The target was ADP-ribosylation factor-like protein 11 from a ray-finned fish (Actinopteri), and the site was a patch of helix, strand and loop contacted by a nanobody. All structures and outcomes described here were computational predictions, not experimental measurements.

Target sequence: MGAIKSKRFKKPPQVLIMGLDSAGKSTLMYRQLHGVIMQTSPTVGFNVATLQLNKKTSLTVWDIGGQDTMRPNWKYYLEGCKVLVFVVDSSDYARIGEAQKALKKILHDEHLKGVPLMVLANKKDLPNTMTIREVSTKLDLDTYTDRQWEIQACSAVKGLGLQQAFLSIAKLLQKA

Starting nanobody: EVQLVESGGGLVQAGGSLRLSCVASGILVDDATLAWYRQPPGNERDWVATINFKGTKYADSVKGRFTVSRDNAKNTLYLQMNSLEPEDTATYYCWDFFGNIWGQGTLVTVSS

Predicted starting complex, target first:
């Protein structure tokens, strides 16, 4: 990856996956690419892939690093985004407020005006997680009245809810 | 283990009403995204409606005639079907988004 300010992308991203570090974004993306579970390292910079959902449907997906030192760089990836996917760790009560602030900040950017939001409440295979209603409330999702948004439970490590969520994302792209 | 069990199907005259139930175990209907699908004889499954805490979405073919509701105390999802037409004849299924779990279905037959 070259210098962040000077980096130009030849293809605008159709789908951006963002979220805090350890939310499970890279695991989610890797499982959709390869159909297997593996442990992943925190993403530094970004990863780009084409996800093949079925014979006729594919998505160009950008997975952007979520460490607090990387979040100032999120603004450089927003041009051309047609759907924002925001991944949260539904078991992490301590950091959901941090996630809300990060989400609010990126949704304020003019490049994301009117762009649909899919929130993936990850790690719902674990016990004692926040409900999807609780995650929605803590992220203040009901305040976003000028865009479509959805929230769905998933488990990247168990492969639950993922194909259904990505098919929903593809549907949002067709309407954009 | 997640299980969904539908009931309430039967034979009904056109213009009539029927209420289907989907009793869930292993998940809480209040924390789930659930759907009703139907499979007309000899055809593929068609989406009918989806519900979660935010609200309900309906297929155009059933809007204004069908209503989905939940009873959290009974952990049960309902489909109230009014103004039934012969084209509503199908096996009706309850479906859980997260687990991709289907019930066994309940047959609804609408006679003209």
């Amino acid at each position: 990856m070259g210098a962040i300010k000077s980096k130009r992308f030849k293809k605008p991203p159709q789908v951006l996956i963002m979220g805090l570090d350890s939310a499970g974004k890279s695991t989610l993306m890797y499982r959709q690419l390869h159909g297997v579970i593996m442990q992943t390292s925190p993403t530094v910079g970004f990863n780009v892939a084409t996800l093949q959902l079925n014979k006729k449907t594919s998505l160009t997906v950008w997975d952007i690093g979520g460490q607090d030192t990387m979040r100032p760089n999120w603004k450089y990836y927003l041009e051309g985004c047609k759907v924002l996917v925001f991944v949260v760790d539904s078991s992490d009560y301590a950091r959901i407020g941090e996630a809300q602030k990060a989400l609010k900040k990126i949704l304020h950017d003019e490049h994301l005006k009117g762009v649909p939001l899919m929130v993936l409440a990850n790690k719902k295979d674990l016990p004692n997680t926040m409900t999807i209603r609780e995650v929605s409330t803590k992220l203040d999702l009901d305040t976003y009245t000028d865009r479509q948004w959805e929230i769905q439970a998933c488990s990247a490590v168990k492969g639950l809810g993922l194909q259904q969520a990505f098919l929903s994302i593809a549907k949002l792209l067709q309407k954009a | 283990e997640v299980q969904l069990v539908e009931s309430g199907g039967g034979l009904v005259q056109a213009g009539g009403s029927l209420r289907l139930s989907c009793v869930a175990s292993g998940i809480l209907v209040d924390d789930a995204t659930l759907a009703w699908y139907r499979q007309p004889p000899g055809n593929e499954r068609d989406w009918v409606a989806t519900i979660n805490f935010k609200g309900t979405k309906y297929a155009d073919s059933v809007k204004g005639r069908f209503t989905v509701s939940r009873d959290n105390a009974k952990n049960t999802l309902y489909l109230q079907m009014n103004s039934l037409e012969p084209e509503d004849t199908a096996t009706y299924y309850c479906w859980d988004f997260f687990g991709n779990i289907w019930g066994q279905g309940t047959l609804v037959t609408v006679s003209s």

Numbering runs sequentially along each chain, with no antibody scheme applied. In the starting model, the binder's CDR1 lay by target K124, R133 and Q152, CDR2 reached from I132 across to W149 and I151, and CDR3 covered the region around A153, L160 and Q164. Each variant was built on the running best, initially this design.

The first variant combined K to E at position 54 with F to T at position 97, and it ranked far lower. Binder K54 had rested against target W149 and hydrogen-bonded to its backbone, while binder F97 had covered Q152, Q164 and A165. The variant could not be placed reliably, so its new contacts were unknown. The charge reversal, the lost ring or both could have been responsible.

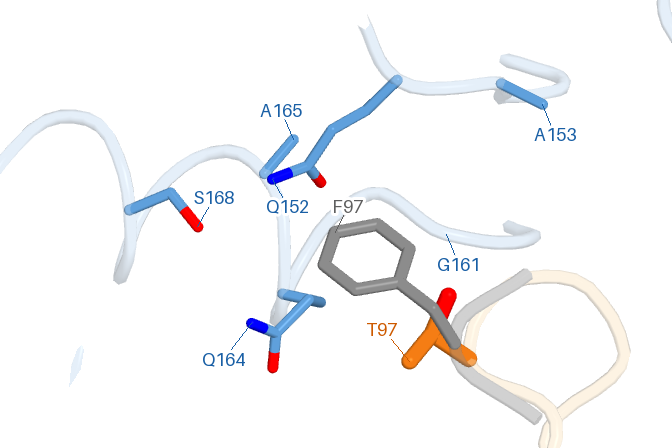
F to T at position 97 near target Q152, Q164 and A165, with the old side chain gray, the new one orange and target residues blue. Only one of the repeated predictions is pictured each time, with dashes for its possible hydrogen bonds; the text follows the consensus of the predictions, so the two can differ.

D to T at position 31, together with F to L at position 53, was predicted to be very harmful. Binder D31 had formed a salt bridge with target K124, touched T131 and hydrogen-bonded to the I132 backbone. Binder F53 had nestled against target I132, R133, S136 and I151. Threonine lacks the charge and leucine the broad, flat face, but with no dependable pose and two edits at once, the cause stayed open.

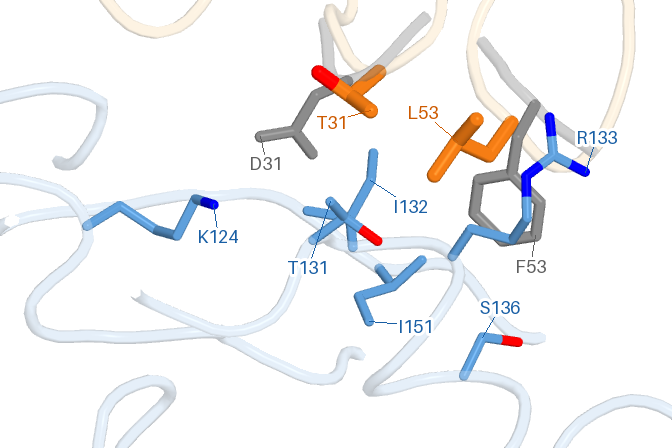
D to T at position 31 and F to L at position 53, overlaid on the earlier pose by target K124, I132, R133 and I151.

D to Q at position 30 was expected to reduce affinity sharply. The CDR1 aspartate had paired with target R133, and the glutamine variant found no convincing placement. Glutamine is polar but longer and neutral, which suggested that this arginine needed a nearby negative charge.

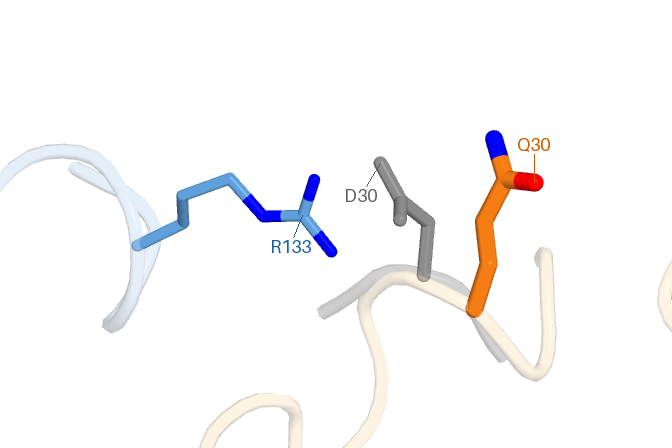
D to Q at position 30 beside target R133.

F to P at position 98 with N to D at position 100 was strongly disfavored by the calculation. Binder F98 had lain against target K124, A153, C154, S155 and L160, with a backbone-to-backbone hydrogen bond to G161, whereas binder N100 had only grazed Q164. The new binding geometry was uncertain. Proline removes both the aromatic ring and the backbone NH, making it the likelier culprit, though the added charge could also have mattered.

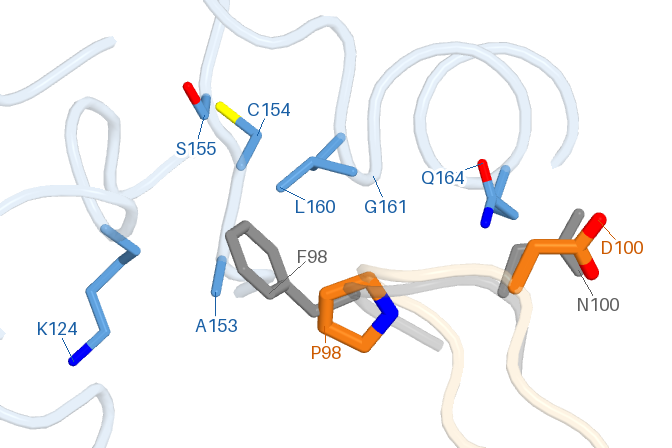
F to P at position 98 and N to D at position 100, overlaid on the earlier pose by target K124, L160, G161 and Q164.

A variant with F to L at both positions 53 and 98 was predicted to bind far more weakly. These rings had occupied separate target patches, one around I132 and I151, the other around A153 and L160. Leucine kept both positions hydrophobic, yet no trustworthy complex emerged, so aromatic size or shape probably mattered at one or both.

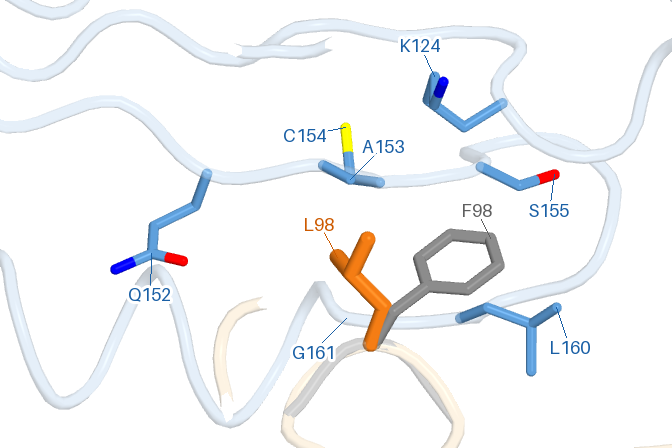
F to L at position 98, overlaid on the earlier pose by target A153, C154, S155 and L160.

T to L at position 33 ranked far below the running best. The CDR1 threonine had hydrogen-bonded to target Q152, which a leucine side chain cannot do. Leucine is also bulkier and may have fitted poorly, although the model was too uncertain to show this.

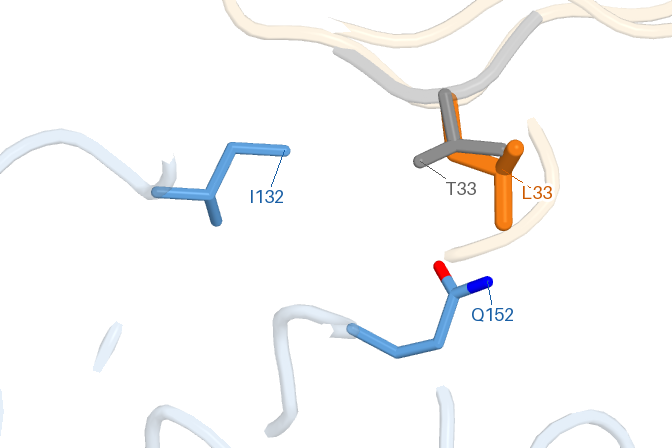
T to L at position 33, overlaid on the earlier pose by target I132 and Q152.

T to S at position 33 was also predicted to be very harmful. Serine retained a hydroxyl that could in principle reach target Q152, but the variant had no reliable pose. A hydroxyl alone was apparently insufficient, and threonine's branched shape may have helped set the local geometry.

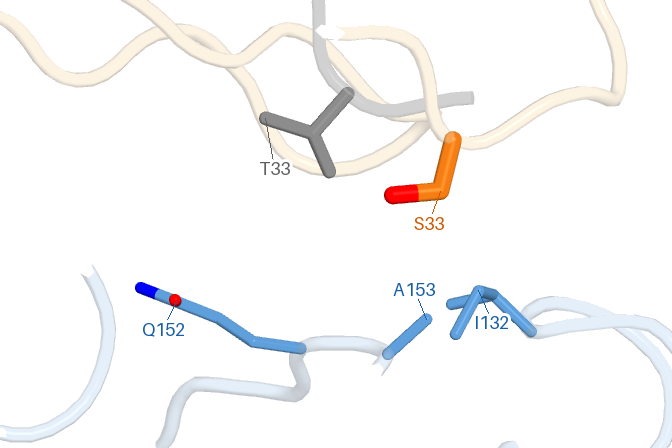
T to S at position 33 near target I132, Q152 and A153.

F to L at position 53 with F to N at position 97 was expected to reduce affinity greatly. The edits removed the ring beside target I132 and I151 and the ring over Q152 and Q164, leaving the placement unresolved. Every variant containing binder L53 had fared badly, but always with another edit, so its own cost was unknown.

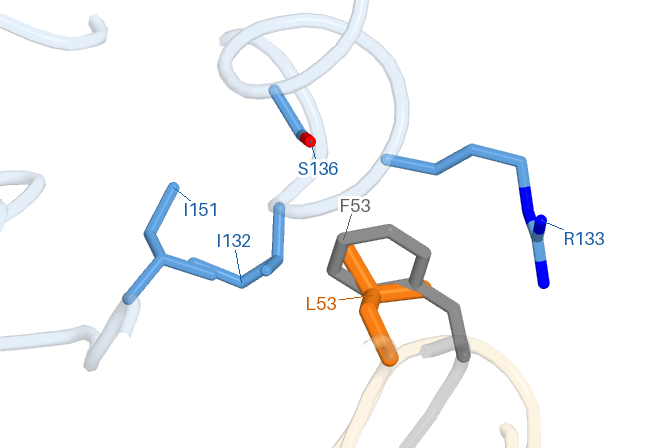
F to L at position 53 among target I132, R133, S136 and I151.

K to P at position 57 plus F to L at position 97 ranked much lower. Binder K57 had formed a salt bridge with target E150, and binder F97 had both packed against Q164 and reached it with a backbone hydrogen bond. No new contacts could be assigned with confidence. Proline may have distorted CDR2, or leucine may have filled the ring's space poorly.

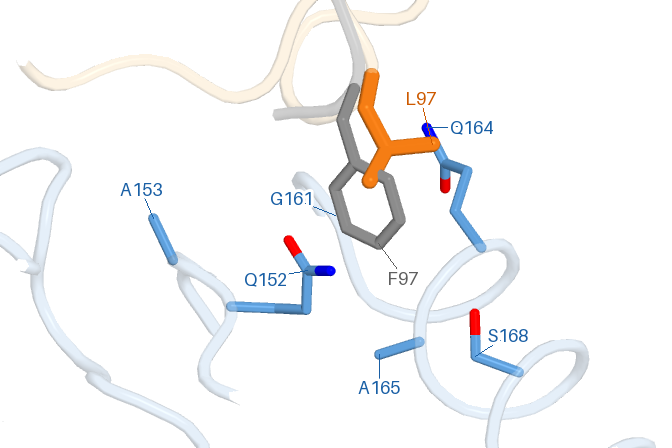
F to L at position 97, overlaid on the earlier pose by target Q152, Q164 and A165.

D to N at position 31 was heavily disfavored by the calculation. Asparagine has nearly the shape of aspartate and can still accept a hydrogen bond, but it cannot form the salt bridge to target K124. The loss of a credible pose after so small an edit pointed to the charge as important.

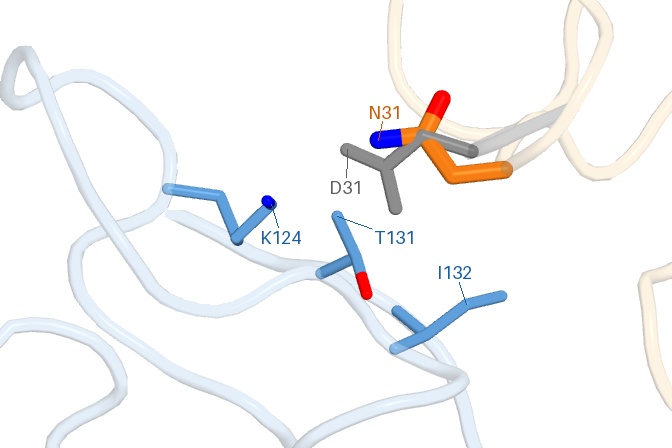
D to N at position 31, overlaid on the earlier pose by target K124, T131 and I132.

W to M at position 95 was predicted to be helpful, and this variant became the running best. The CDR3 methionine leaned on target Q164 as tryptophan had, while binder F97 lost its backbone hydrogen bond to that glutamine. These contacts did not explain the gain, though a slimmer, flexible side chain may have been easier to accommodate.

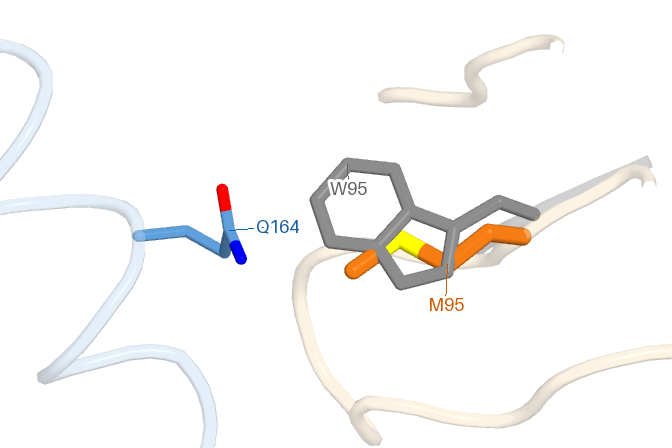
W to M at position 95 beside target Q164.

With M95 carried forward, a variant with D to L at position 31 was predicted to bind much more weakly. Leucine's side chain could neither pair with target K124 nor hydrogen-bond to the I132 backbone, and the complex was poorly defined. Like the threonine and asparagine variants, this was consistent with a need for the carboxylate.

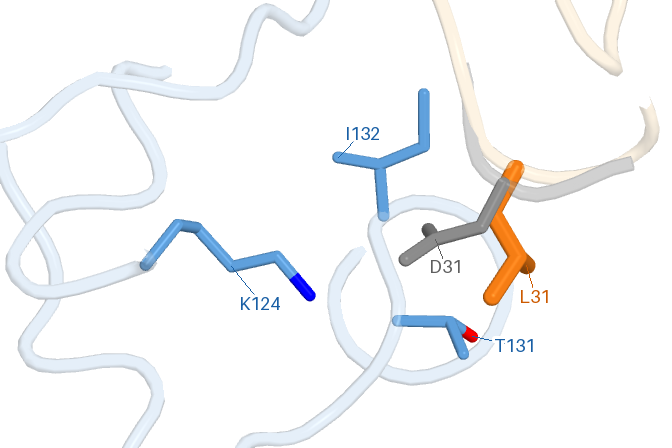
D to L at position 31, overlaid on the earlier pose by target K124, T131 and I132.

K to D at position 57 with G to M at position 99 ranked higher, and both edits joined M95 in the running best. Binder position 57 gave up its salt bridge to target E150, and the aspartate merely brushed K171. Binder M99 settled against target L160, which glycine had hardly reached. That added hydrophobic contact was a plausible source of the gain, but neither edit was tested alone.

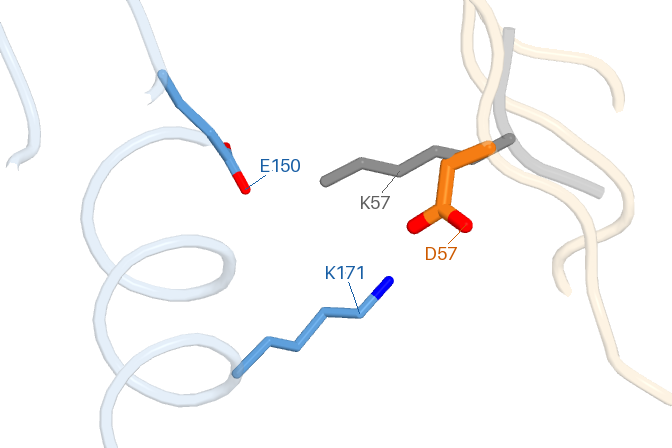
K to D at position 57 with target E150 and K171.

F to W at position 98 was expected to reduce affinity severely relative to that running best. Phenylalanine had fitted among target K124, A153, C154, S155 and L160, whereas tryptophan yielded no dependable placement. Aromatic character was apparently not enough, perhaps because the larger ring crowded the site or disturbed the backbone hydrogen bond to target G161.

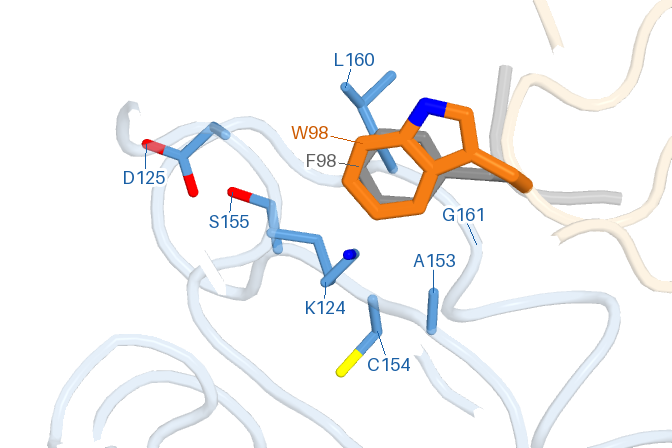
F to W at position 98, overlaid on the earlier pose by target K124, D125, S155 and L160.

T to A at position 33 ranked far lower. In the running best, binder T33 no longer hydrogen-bonded to target Q152 and only skimmed I132 and I151, so its contacts did not explain why the alanine variant lacked a clear pose. Taken with leucine and serine, the result suggested that threonine's particular shape supported the loop.

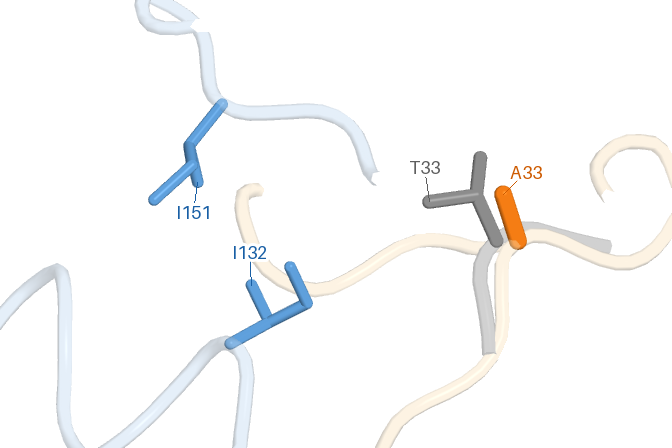
T to A at position 33 near target I132 and I151.

The best design overall carried W to M at position 95, K to D at position 57 and G to M at position 99. It was predicted to bind more tightly than the start, with moderate confidence in its modelled interface.

Final nanobody: EVQLVESGGGLVQAGGSLRLSCVASGILVDDATLAWYRQPPGNERDWVATINFKGTDYADSVKGRFTVSRDNAKNTLYLQMNSLEPEDTATYYCMDFFMNIWGQGTLVTVSS

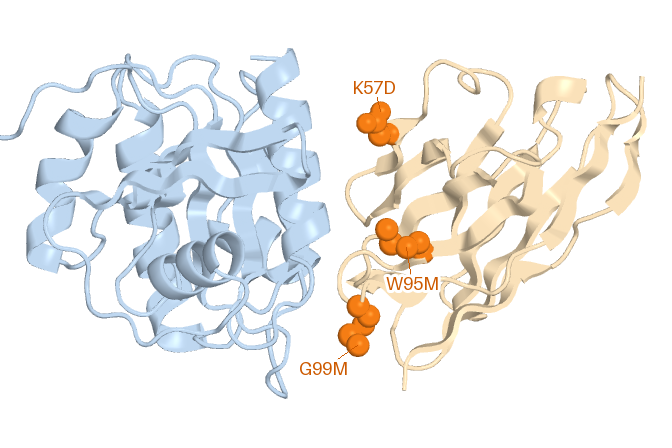
The final complex, with the target pale blue, the binder pale orange and side chains that differ from the start as orange spheres.

For this target, the predictions favored a binder with aspartates at positions 30 and 31, facing target R133 and K124, and threonine at position 33. They favored keeping phenylalanine at position 98, against the target surface from A153 to S155 and L160. The best design also retained F53 by target I132 and I151, K54 on target W149, and F97 over target Q152 and Q164, although the evidence for those three came only from paired edits.

Around that core, the calculation preferred methionine at position 95 against target Q164, and methionine at position 99 against L160 in combination with binder D57, a setting in which the salt bridge to target E150 was dispensable. It disfavored neutralizing either CDR1 aspartate, replacing T33 even with serine, enlarging F98 to tryptophan, and every tested combination that traded an interface phenylalanine for a nonaromatic side chain.